# Mutating an antibody Fv against a halobacterial DUF3006 protein

The binder, an antibody Fv, covers a patch of a DUF3006 family protein from Halobacteria that includes a short helix, the arginine-bearing loop after it and a nearby strand. All structures and outcomes here are model predictions, not experimental results.

Target: MPETYTAVLDRFEESTAVLLLEQDGEQVEEMNVARDMLPRAGRHQDAIFELEISDETVSLRYREQDTEQRRTDAQSRFDRLSTELPDERSGTE

Starting Fv: VH: QVQLQQSGAEVMKPGASVKISCKGTGYESDDHYDEWVKQRPGHGLERIGEIVLNSLVKNYNEKFRGKATFTADKSSKTAYMQLSSLTSEDSAVYYCARIRTFPDYEVYWGQGTSVTVSS VL: DVLMTQTPLSLPVSLGDQASISCRSSQSVLDDDGDNYLEWYLQKPGQSPKLLIYKASNRASGVPDRFSGSGSGTDFTLKISRVEAEDLGVYYCFQFYHTSETFGGGTKLEIK

Structure prediction before any mutation:
Amino acid sequence: MPETYTAVLDRFEESTAVLLLEQDGEQVEEMNVARDMLPRAGRHQDAIFELEISDETVSLRYREQDTEQRRTDAQSRFDRLSTELPDERSGTE
Amino acid sequence: QVQLQQSGAEVMKPGASVKISCKGTGYESDDHYDEWVKQRPGHGLERIGEIVLNSLVKNYNEKFRGKATFTADKSSKTAYMQLSSLTSEDSAVYYCARIRTFPDYEVYWGQGTSVTVSS
Amino acid sequence: DVLMTQTPLSLPVSLGDQASISCRSSQSVLDDDGDNYLEWYLQKPGQSPKLLIYKASNRASGVPDRFSGSGSGTDFTLKISRVEAEDLGVYYCFQFYHTSETFGGGTKLEIK
């Protein structure tokens, strides 16, 4: 029975890529892989992959559209938070 | 000296399948991956996809999903590409490239394998 | 798919000339770390392609310093400062930031 995860490239540590594994919307563990093990198009931070694990096989498929969507959502959240912060110099009242 | 040896030219009938091999020699590292490239006469280069040799992770360009199938034998440093349901549009020279990008950027190419599909 | 448009399609030169080849991507191939996922290849007549430039501007091992790559994002240029006979062939740019990864259509460098 294959297990399927969403994997997010969190960071590189020299020749190692650190993937954060998600299942059913929750982060369940980390997985370290060699940098060159990743599909070539997905070797950048926050890249999203479909990970499928069965017996002795591993399949990674880069999900470019999901990557761009999640990046866009994060940027929108950041922009909203920046505009909602109070102006320290003007104070209140 | 690094060398990539591809299997010999193939003449095939429409509807058949063909399997092309790409064997690497002259290096010890096992963290390479293979890219496969198609070149039809009068057309440029067209990327088919990749396979990571030590993990067998595969990625296909969408046009070739269902047409090409990658396998590999890590111990012999040999990658394989099978093309199925051949048509005249599959007549081309097929190259493998063996790549390692860290710590140094290394790209080696096979000599090419000619596939001719005749009706 | 990302379109990689090379100009010119054919570039006739005399030996010793400077040559300049353009590659334009329909989408940016620049990542958040400042790396361009663009390579340049040369395919000489009857030969396999050979890597010249990686990450838009880095010469591969053994490539003469008369070859230089420049540009970022969507617009890239390969320059040959002094064309030699061994430089003749077809030049391809290649992007691998976006799937499906794509080659440009090629630029043939040939004797005038």
């Amino acid at each position: 029975m294959p297990e399927t995860y969403t994997a997010v490239l969190d960071r590189f540590e020299e020749s190692t890529a650190v993937l954060l594994l998600e299942q059913d919307g929750e982060q369940v563990e980390e997985m370290n892989v060699a940098r060159d093990m990743l599909p070539r198009a997905g070797r950048h931070q926050d890249a999203i992959f479909e990970l499928e694990i069965s017996d002795e096989t591993v399949s990674l498929r880069y999900r470019e559209q999901d990557t761009e969507q999640r990046r866009t959502d994060a940027q929108s959240r950041f922009d909203r938070l920046s505009t909602e912060l109070p102006d320290e110099r003007s104070g209140t009242e | 000296q690094v060398q990539l040896q591809q299997s010999g030219a193939e003449v095939m009938k429409p509807g058949a399948s063909v399997k092309i091999s790409c064997k690497g020699t002259g290096y010890e590292s096992d963290d390479h991956y293979d890219e496969w490239v198609k070149q039809r006469p009068g057309h440029g280069l067209e990327r088919i996809g990749e396979i990571v040799l030590n993990s067998l992770v595969k990625n296909y360009n969408e046009k070739f999903r269902g047409k090409a199938t990658f396998t590999a034998d890590k111990s012999s440093k040999t990658a394989y590409m099978q093309l199925s349901s051949l048509t005249s549009e599959d007549s081309a020279v097929y190259y493998c490239a063996r790549i390692r990008t860290f710590p140094d950027y290394e790209v080696y190419w096979g000599q090419g394998t000619s596939v001719t599909v005749s009706s | 798919d990302v379109l990689m448009t090379q100009t010119p399609l054919s570039l006739p030169v005399s030996l010793g000339d400077q040559a300049s080849i353009s590659c334009r991507s329909s989408q940016s191939v620049l990542d958040d770390d400042g790396d361009n996922y663009l390579e340049w290849y040369l395919q000489k007549p009857g030969q396999s392609p050979k890597l010249l430039i990686y990450k838009a501007s880095n010469r591969a091992s053994g490539v003469p310093d008369r070859f230089s790559g420049s540009g970022s994002g969507t617009d890239f240029t390969l320059k040959i400062s002094r064309v030699e006979a061994e430089d003749l062939g077809v030049y391809y740019c290649f992007q691998f930031y976006h799937t499906s990864e794509t080659f440009g259509g090629g630029t043939k460098l040939e004797i005038k």

Numbering is sequential along each chain and follows no antibody scheme. Binder residues are marked VH or VL. At the start, VH V52, S55 and V57 in CDR-H2 gather around target M37 on the helix, while VH E35 and VL E39 form salt bridges with target R40 in the loop.

## Round 1

With S to E at VH position 55 and F to R at VL position 96, predicted binding holds steady. VH E55 trades contact with target M37 for a hydrogen bond to the backbone of target A34, and VL R96 brings a like charge near target R40. The pose shifts, gaining a backbone hydrogen bond between VH L56 and target V58 but losing the VH E35 salt bridge. These changes may offset each other, and the starting design stays.

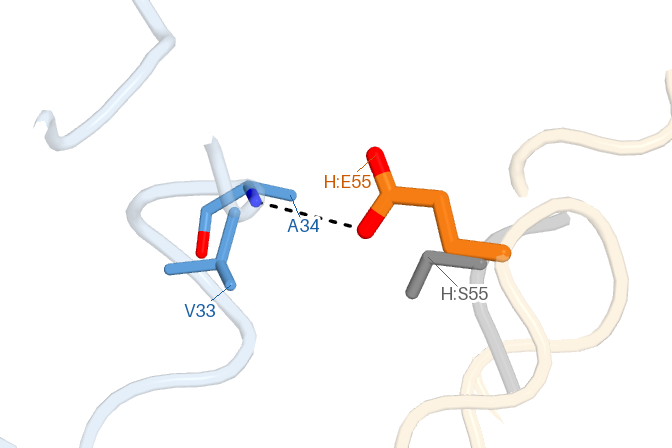
VH S55E near target V33 and A34, with the old binder laid onto the new pose (old side chain gray, new orange, target blue). Here and below, any dashes link polar atoms that lie close in one sampled model; only those that persist from model to model count as bonds in the text.

## Round 2

The variant with V to W at VH position 52 is predicted to bind more weakly. The valine rests against target M37, and the much larger tryptophan yields no reliable pose. It may be hard to fit in this setting.

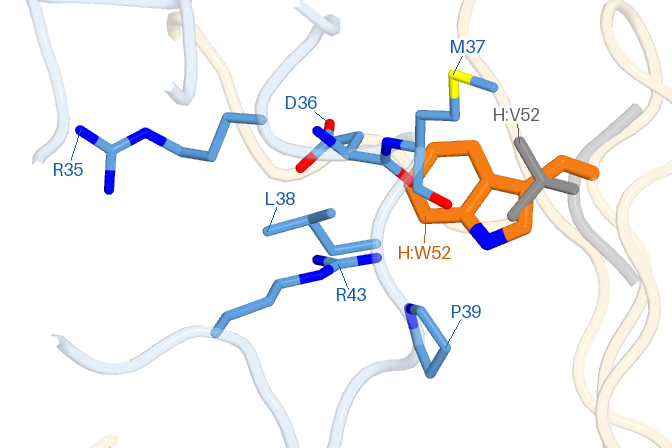
VH V52W laid onto the earlier pose, near target D36, M37 and P39.

## Round 3

The variant with N to F at VH position 54 looks neither better nor worse in the model. The asparagine has no consistent target contact, and the variant's pose is uncertain, so nothing shows the new ring finding a partner.

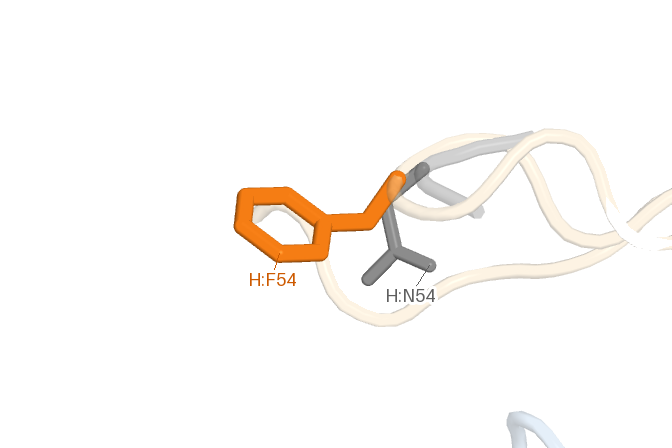
VH N54F, with no target residue close enough to draw.

## Round 4

With N to K at VH position 59 and Y to L at VL position 97, predicted binding drops. The original side chains touch target P39 and H44, respectively. The variant cannot be placed with confidence, so the added charge and the lost ring remain equally open explanations.

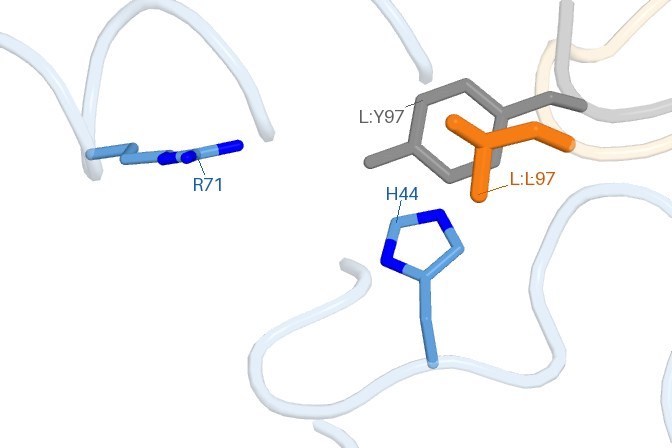
VL Y97L laid onto the earlier pose, near target H44 and R71.

## Round 5

The variant with V to W at VH position 52 and V to I at VH position 57 is predicted to bind far more strongly, and becomes the best design so far. VH W52 spans target D36 and M37. VH I57 keeps the valine's contacts with target M37 and L60 and also reaches V33.

The pose shifts: VH L56 meets target E56 and T57 and pairs its backbone with target V58, while VH Y33 loses its packing against target R40 and R43 and VH E35 loses its salt bridge. Larger hydrophobic side chains plausibly cover the methionine and its nonpolar neighbours better. Because tryptophan alone fares worse, isoleucine appears to matter, but it is not tested separately.

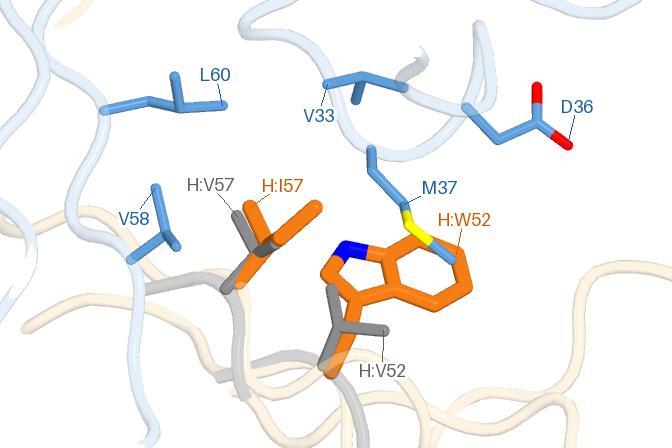
VH V52W and V57I near target V33, D36, M37 and L60, with the old binder laid onto the new pose.

## Round 6

The variant with K to A at VH position 58 looks like a better binder in the model and is carried forward. The lysine lies across target T57 and S59 and hydrogen-bonds to T57. Alanine gives up these contacts but keeps the backbone hydrogen bonds to target V58 and L60, and VH T71 replaces VH L56 against target E56. The backbone pairing seems to be what counts, and a long, charged side chain may cost more to confine than it returns.

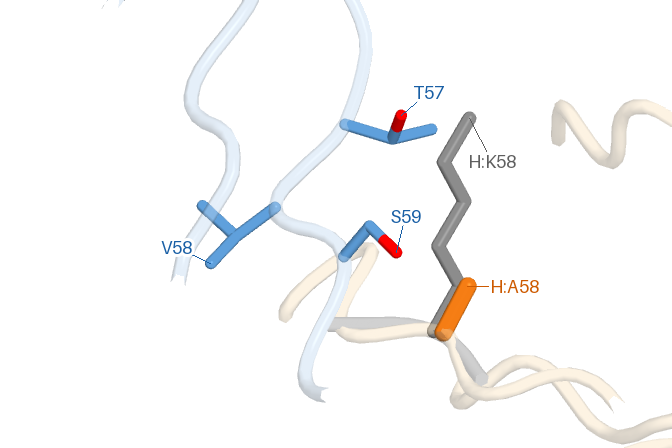
VH K58A beside target T57, V58 and S59.

## Round 7

With L to G at VH position 56 and Y to F at VL position 37, predicted binding drops sharply. VH L56 touches target T57 and pairs with V58, while VL Y37 lies against target R40. No dependable pose results. Glycine could loosen the paired backbone, though the lost tyrosine hydroxyl may also contribute.

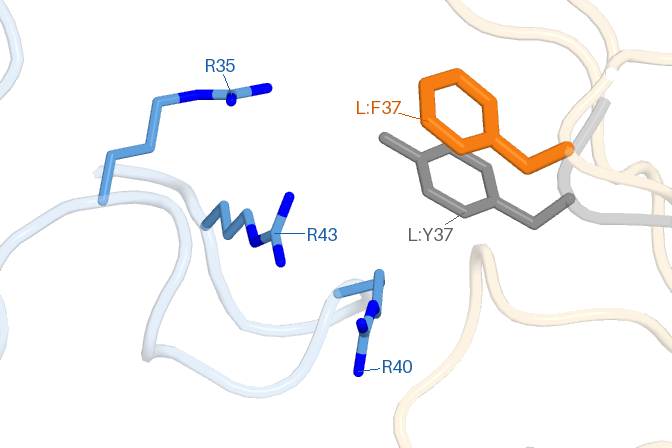
VL Y37F laid onto the earlier pose, near target R35, R40 and R43.

## Round 8

The variant with A to Q at VH position 58 is predicted to bind more weakly. Glutamine keeps the backbone pairing and adds contact with target S59, but VH T71 leaves target E56. Together with the lysine result, this suggests that long polar side chains suit the position poorly.

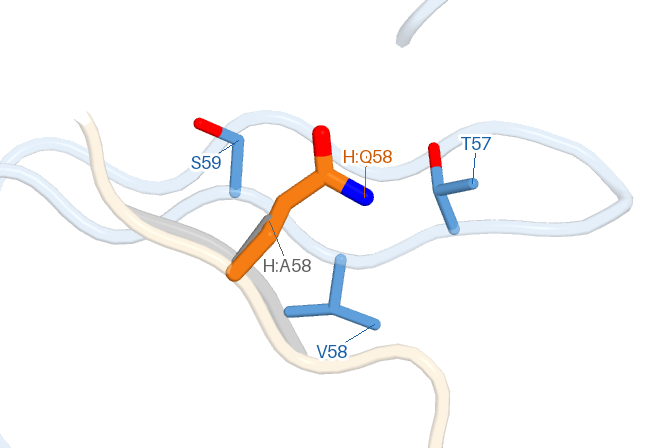
VH A58Q beside target T57, V58 and S59.

## Round 9

The variant with E to Y at VH position 50 and L to Q at VH position 56 looks like a far worse binder in the model. It removes the acid that now forms a salt bridge with target R40 and puts a polar group in place of the leucine against target T57. The pose is unresolved, and either mutation could be responsible.

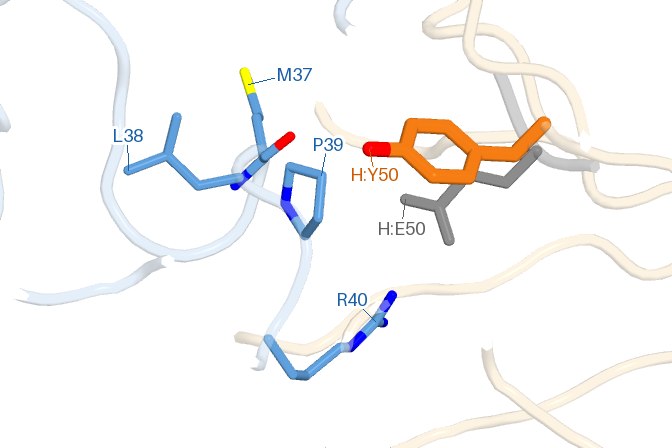
VH E50Y laid onto the earlier pose, near target M37, P39 and R40.

## Round 10

With N to Y at VH position 59 and F to Y at VL position 96, predicted binding holds steady. VH Y59 sits against target P39 and L60, which the asparagine only grazes, and VL T99 also reaches P39. However, VL Y96 largely withdraws from target R40, and the VH E50 salt bridge is lost. Better packing may balance these losses, and neither mutation is kept.

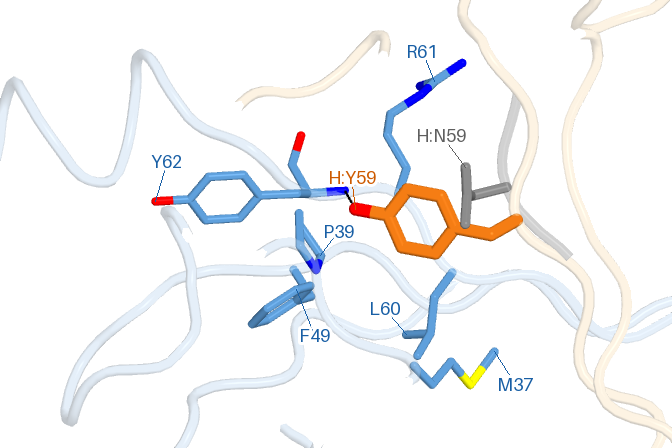
VH N59Y near target M37, P39, L60 and Y62.

## Round 11

The variant with L to M at VH position 56 and A to L at VH position 58 is predicted to bind no differently and is set aside. Methionine reproduces the leucine's contacts. VH L58 keeps the backbone pairing and adds contact with target T57 and S59. VH E62 gains target R61, while VH T71 loses target E56. Both positions appear to tolerate these nonpolar replacements.

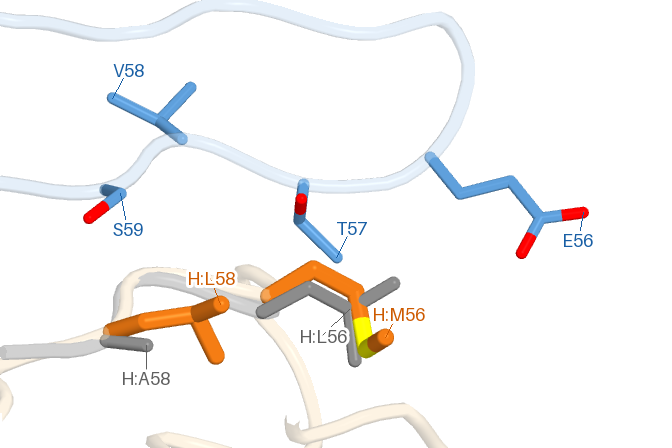
VH L56M and A58L along target E56, T57, V58 and S59.

## Round 12

The variant with L to N at VH position 56 and T to Y at VH position 101 looks like a far worse binder in the model. The threonine, in CDR-H3, only brushes target D36, and the variant has no trustworthy pose. Large losses now accompany glycine, glutamine and asparagine at VH 56, but not methionine. This suggests a need for nonpolar bulk against target T57, although each variant carries a second mutation.

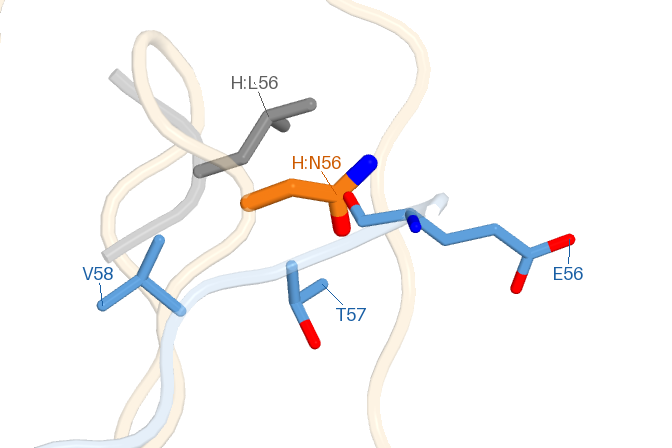
VH L56N laid onto the earlier pose, near target E56, T57 and V58.

## Round 13

With S to P at VH position 55 and A to T at VH position 58, predicted binding holds steady. Proline touches target M37 as serine does, and threonine keeps the backbone pairing while hydrogen-bonding to target S59. VH E62 again gains target R61 as VH T71 loses target E56. The new hydrogen bond brings no evident net benefit, and the pair is not kept.

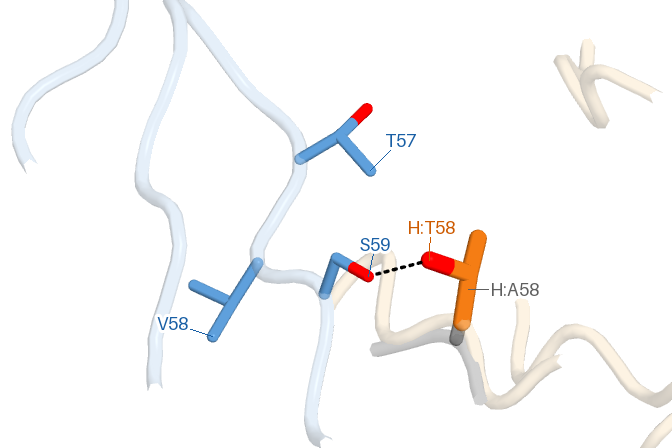
VH A58T beside target T57, V58 and S59.

## Round 14

The variant with S to E at VH position 55 and A to V at VH position 58 is predicted to bind more strongly, and becomes the best design so far. VH E55 retains the contact with target M37. VH V58 keeps the backbone pairing and adds packing against target T57 and S59. Valine is compact and favors strand conformations, which may suit this site, but the gain cannot be assigned to either mutation alone.

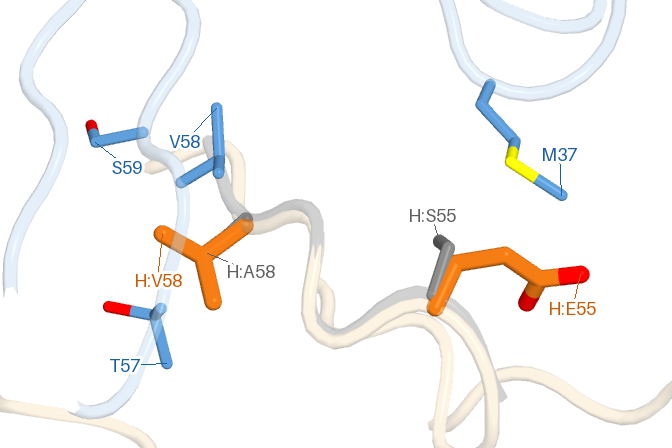
VH S55E and A58V near target M37, T57, V58 and S59.

## Round 15

The variant with T to S at VH position 101 and F to R at VL position 96 looks neither better nor worse in the model and is not kept. Neither residue at VH 101 holds a steady target contact. VL R96 lies against target R40 as the phenylalanine does, but brings a like charge, and the VH E50 salt bridge disappears. The contacts do not explain why this carries no clear cost.

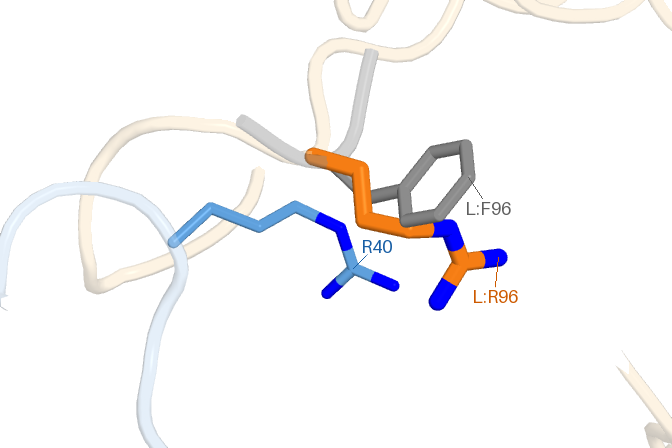
VL F96R beside target R40.

## Round 16

With Y to W at VH position 33 and N to S at VH position 59, predicted binding drops sharply. VH W33 loses the tyrosine's slight contact with target R40. VH N59 hydrogen-bonds to the backbone of target M37 and touches P39, whereas the shorter serine only skims target L60. VH I57 also leaves M37 and the VH E50 salt bridge breaks, although VL T99 gains target P39. A looser hold around M37 may explain the loss, but the mutations are not separated.

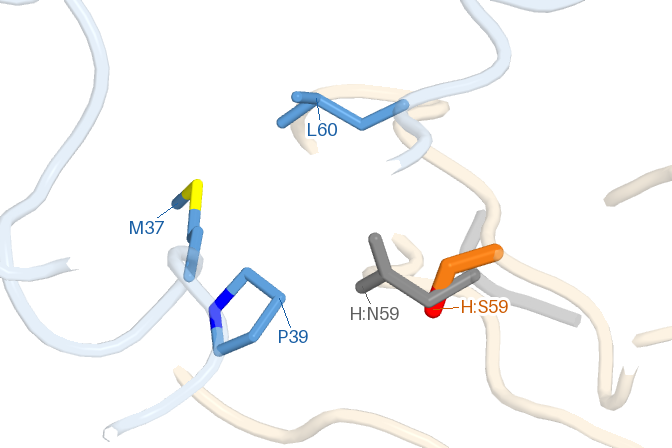
VH N59S near target M37, P39 and L60.

## Final design

The best design overall comes from round 14 and carries VH W52, E55, I57 and V58. It is predicted to bind far more strongly than the starting Fv, with a confidently modelled interface.

Final Fv: VH: QVQLQQSGAEVMKPGASVKISCKGTGYESDDHYDEWVKQRPGHGLERIGEIWLNELIVNYNEKFRGKATFTADKSSKTAYMQLSSLTSEDSAVYYCARIRTFPDYEVYWGQGTSVTVSS VL: DVLMTQTPLSLPVSLGDQASISCRSSQSVLDDDGDNYLEWYLQKPGQSPKLLIYKASNRASGVPDRFSGSGSGTDFTLKISRVEAEDLGVYYCFQFYHTSETFGGGTKLEIK

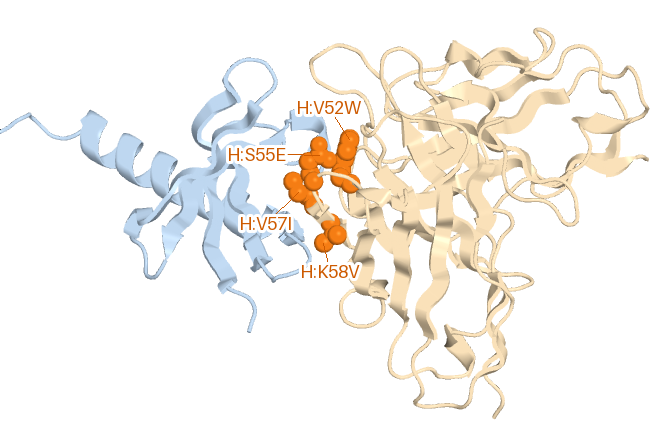
The final complex, with the target pale blue, the binder pale orange and side chains that differ from the start as orange spheres.

## What the target wants from a binder

The predictions favor a CDR-H2 that covers target M37 and pairs backbone to backbone with the strand at target V58 and L60. Tryptophan at VH 52 is favored together with isoleucine at VH 57, but not alone. Along the strand, they favor leucine or methionine at VH 56 and a compact residue at VH 58, either alanine or valine, the latter tested with glutamate at VH 55. VH 55 itself accepts varied side chains.

At VH 59, asparagine or tyrosine can cover target P39. Target R40 is met by VH E50 and the aromatic VL Y37, F96 and Y97, although the salt bridge can be lost without a clear predicted penalty.

The predictions argue against lysine or glutamine at VH 58. Less certainly, because these come only in pairs, they also disfavor glycine or polar amides at VH 56 and lysine or serine at VH 59.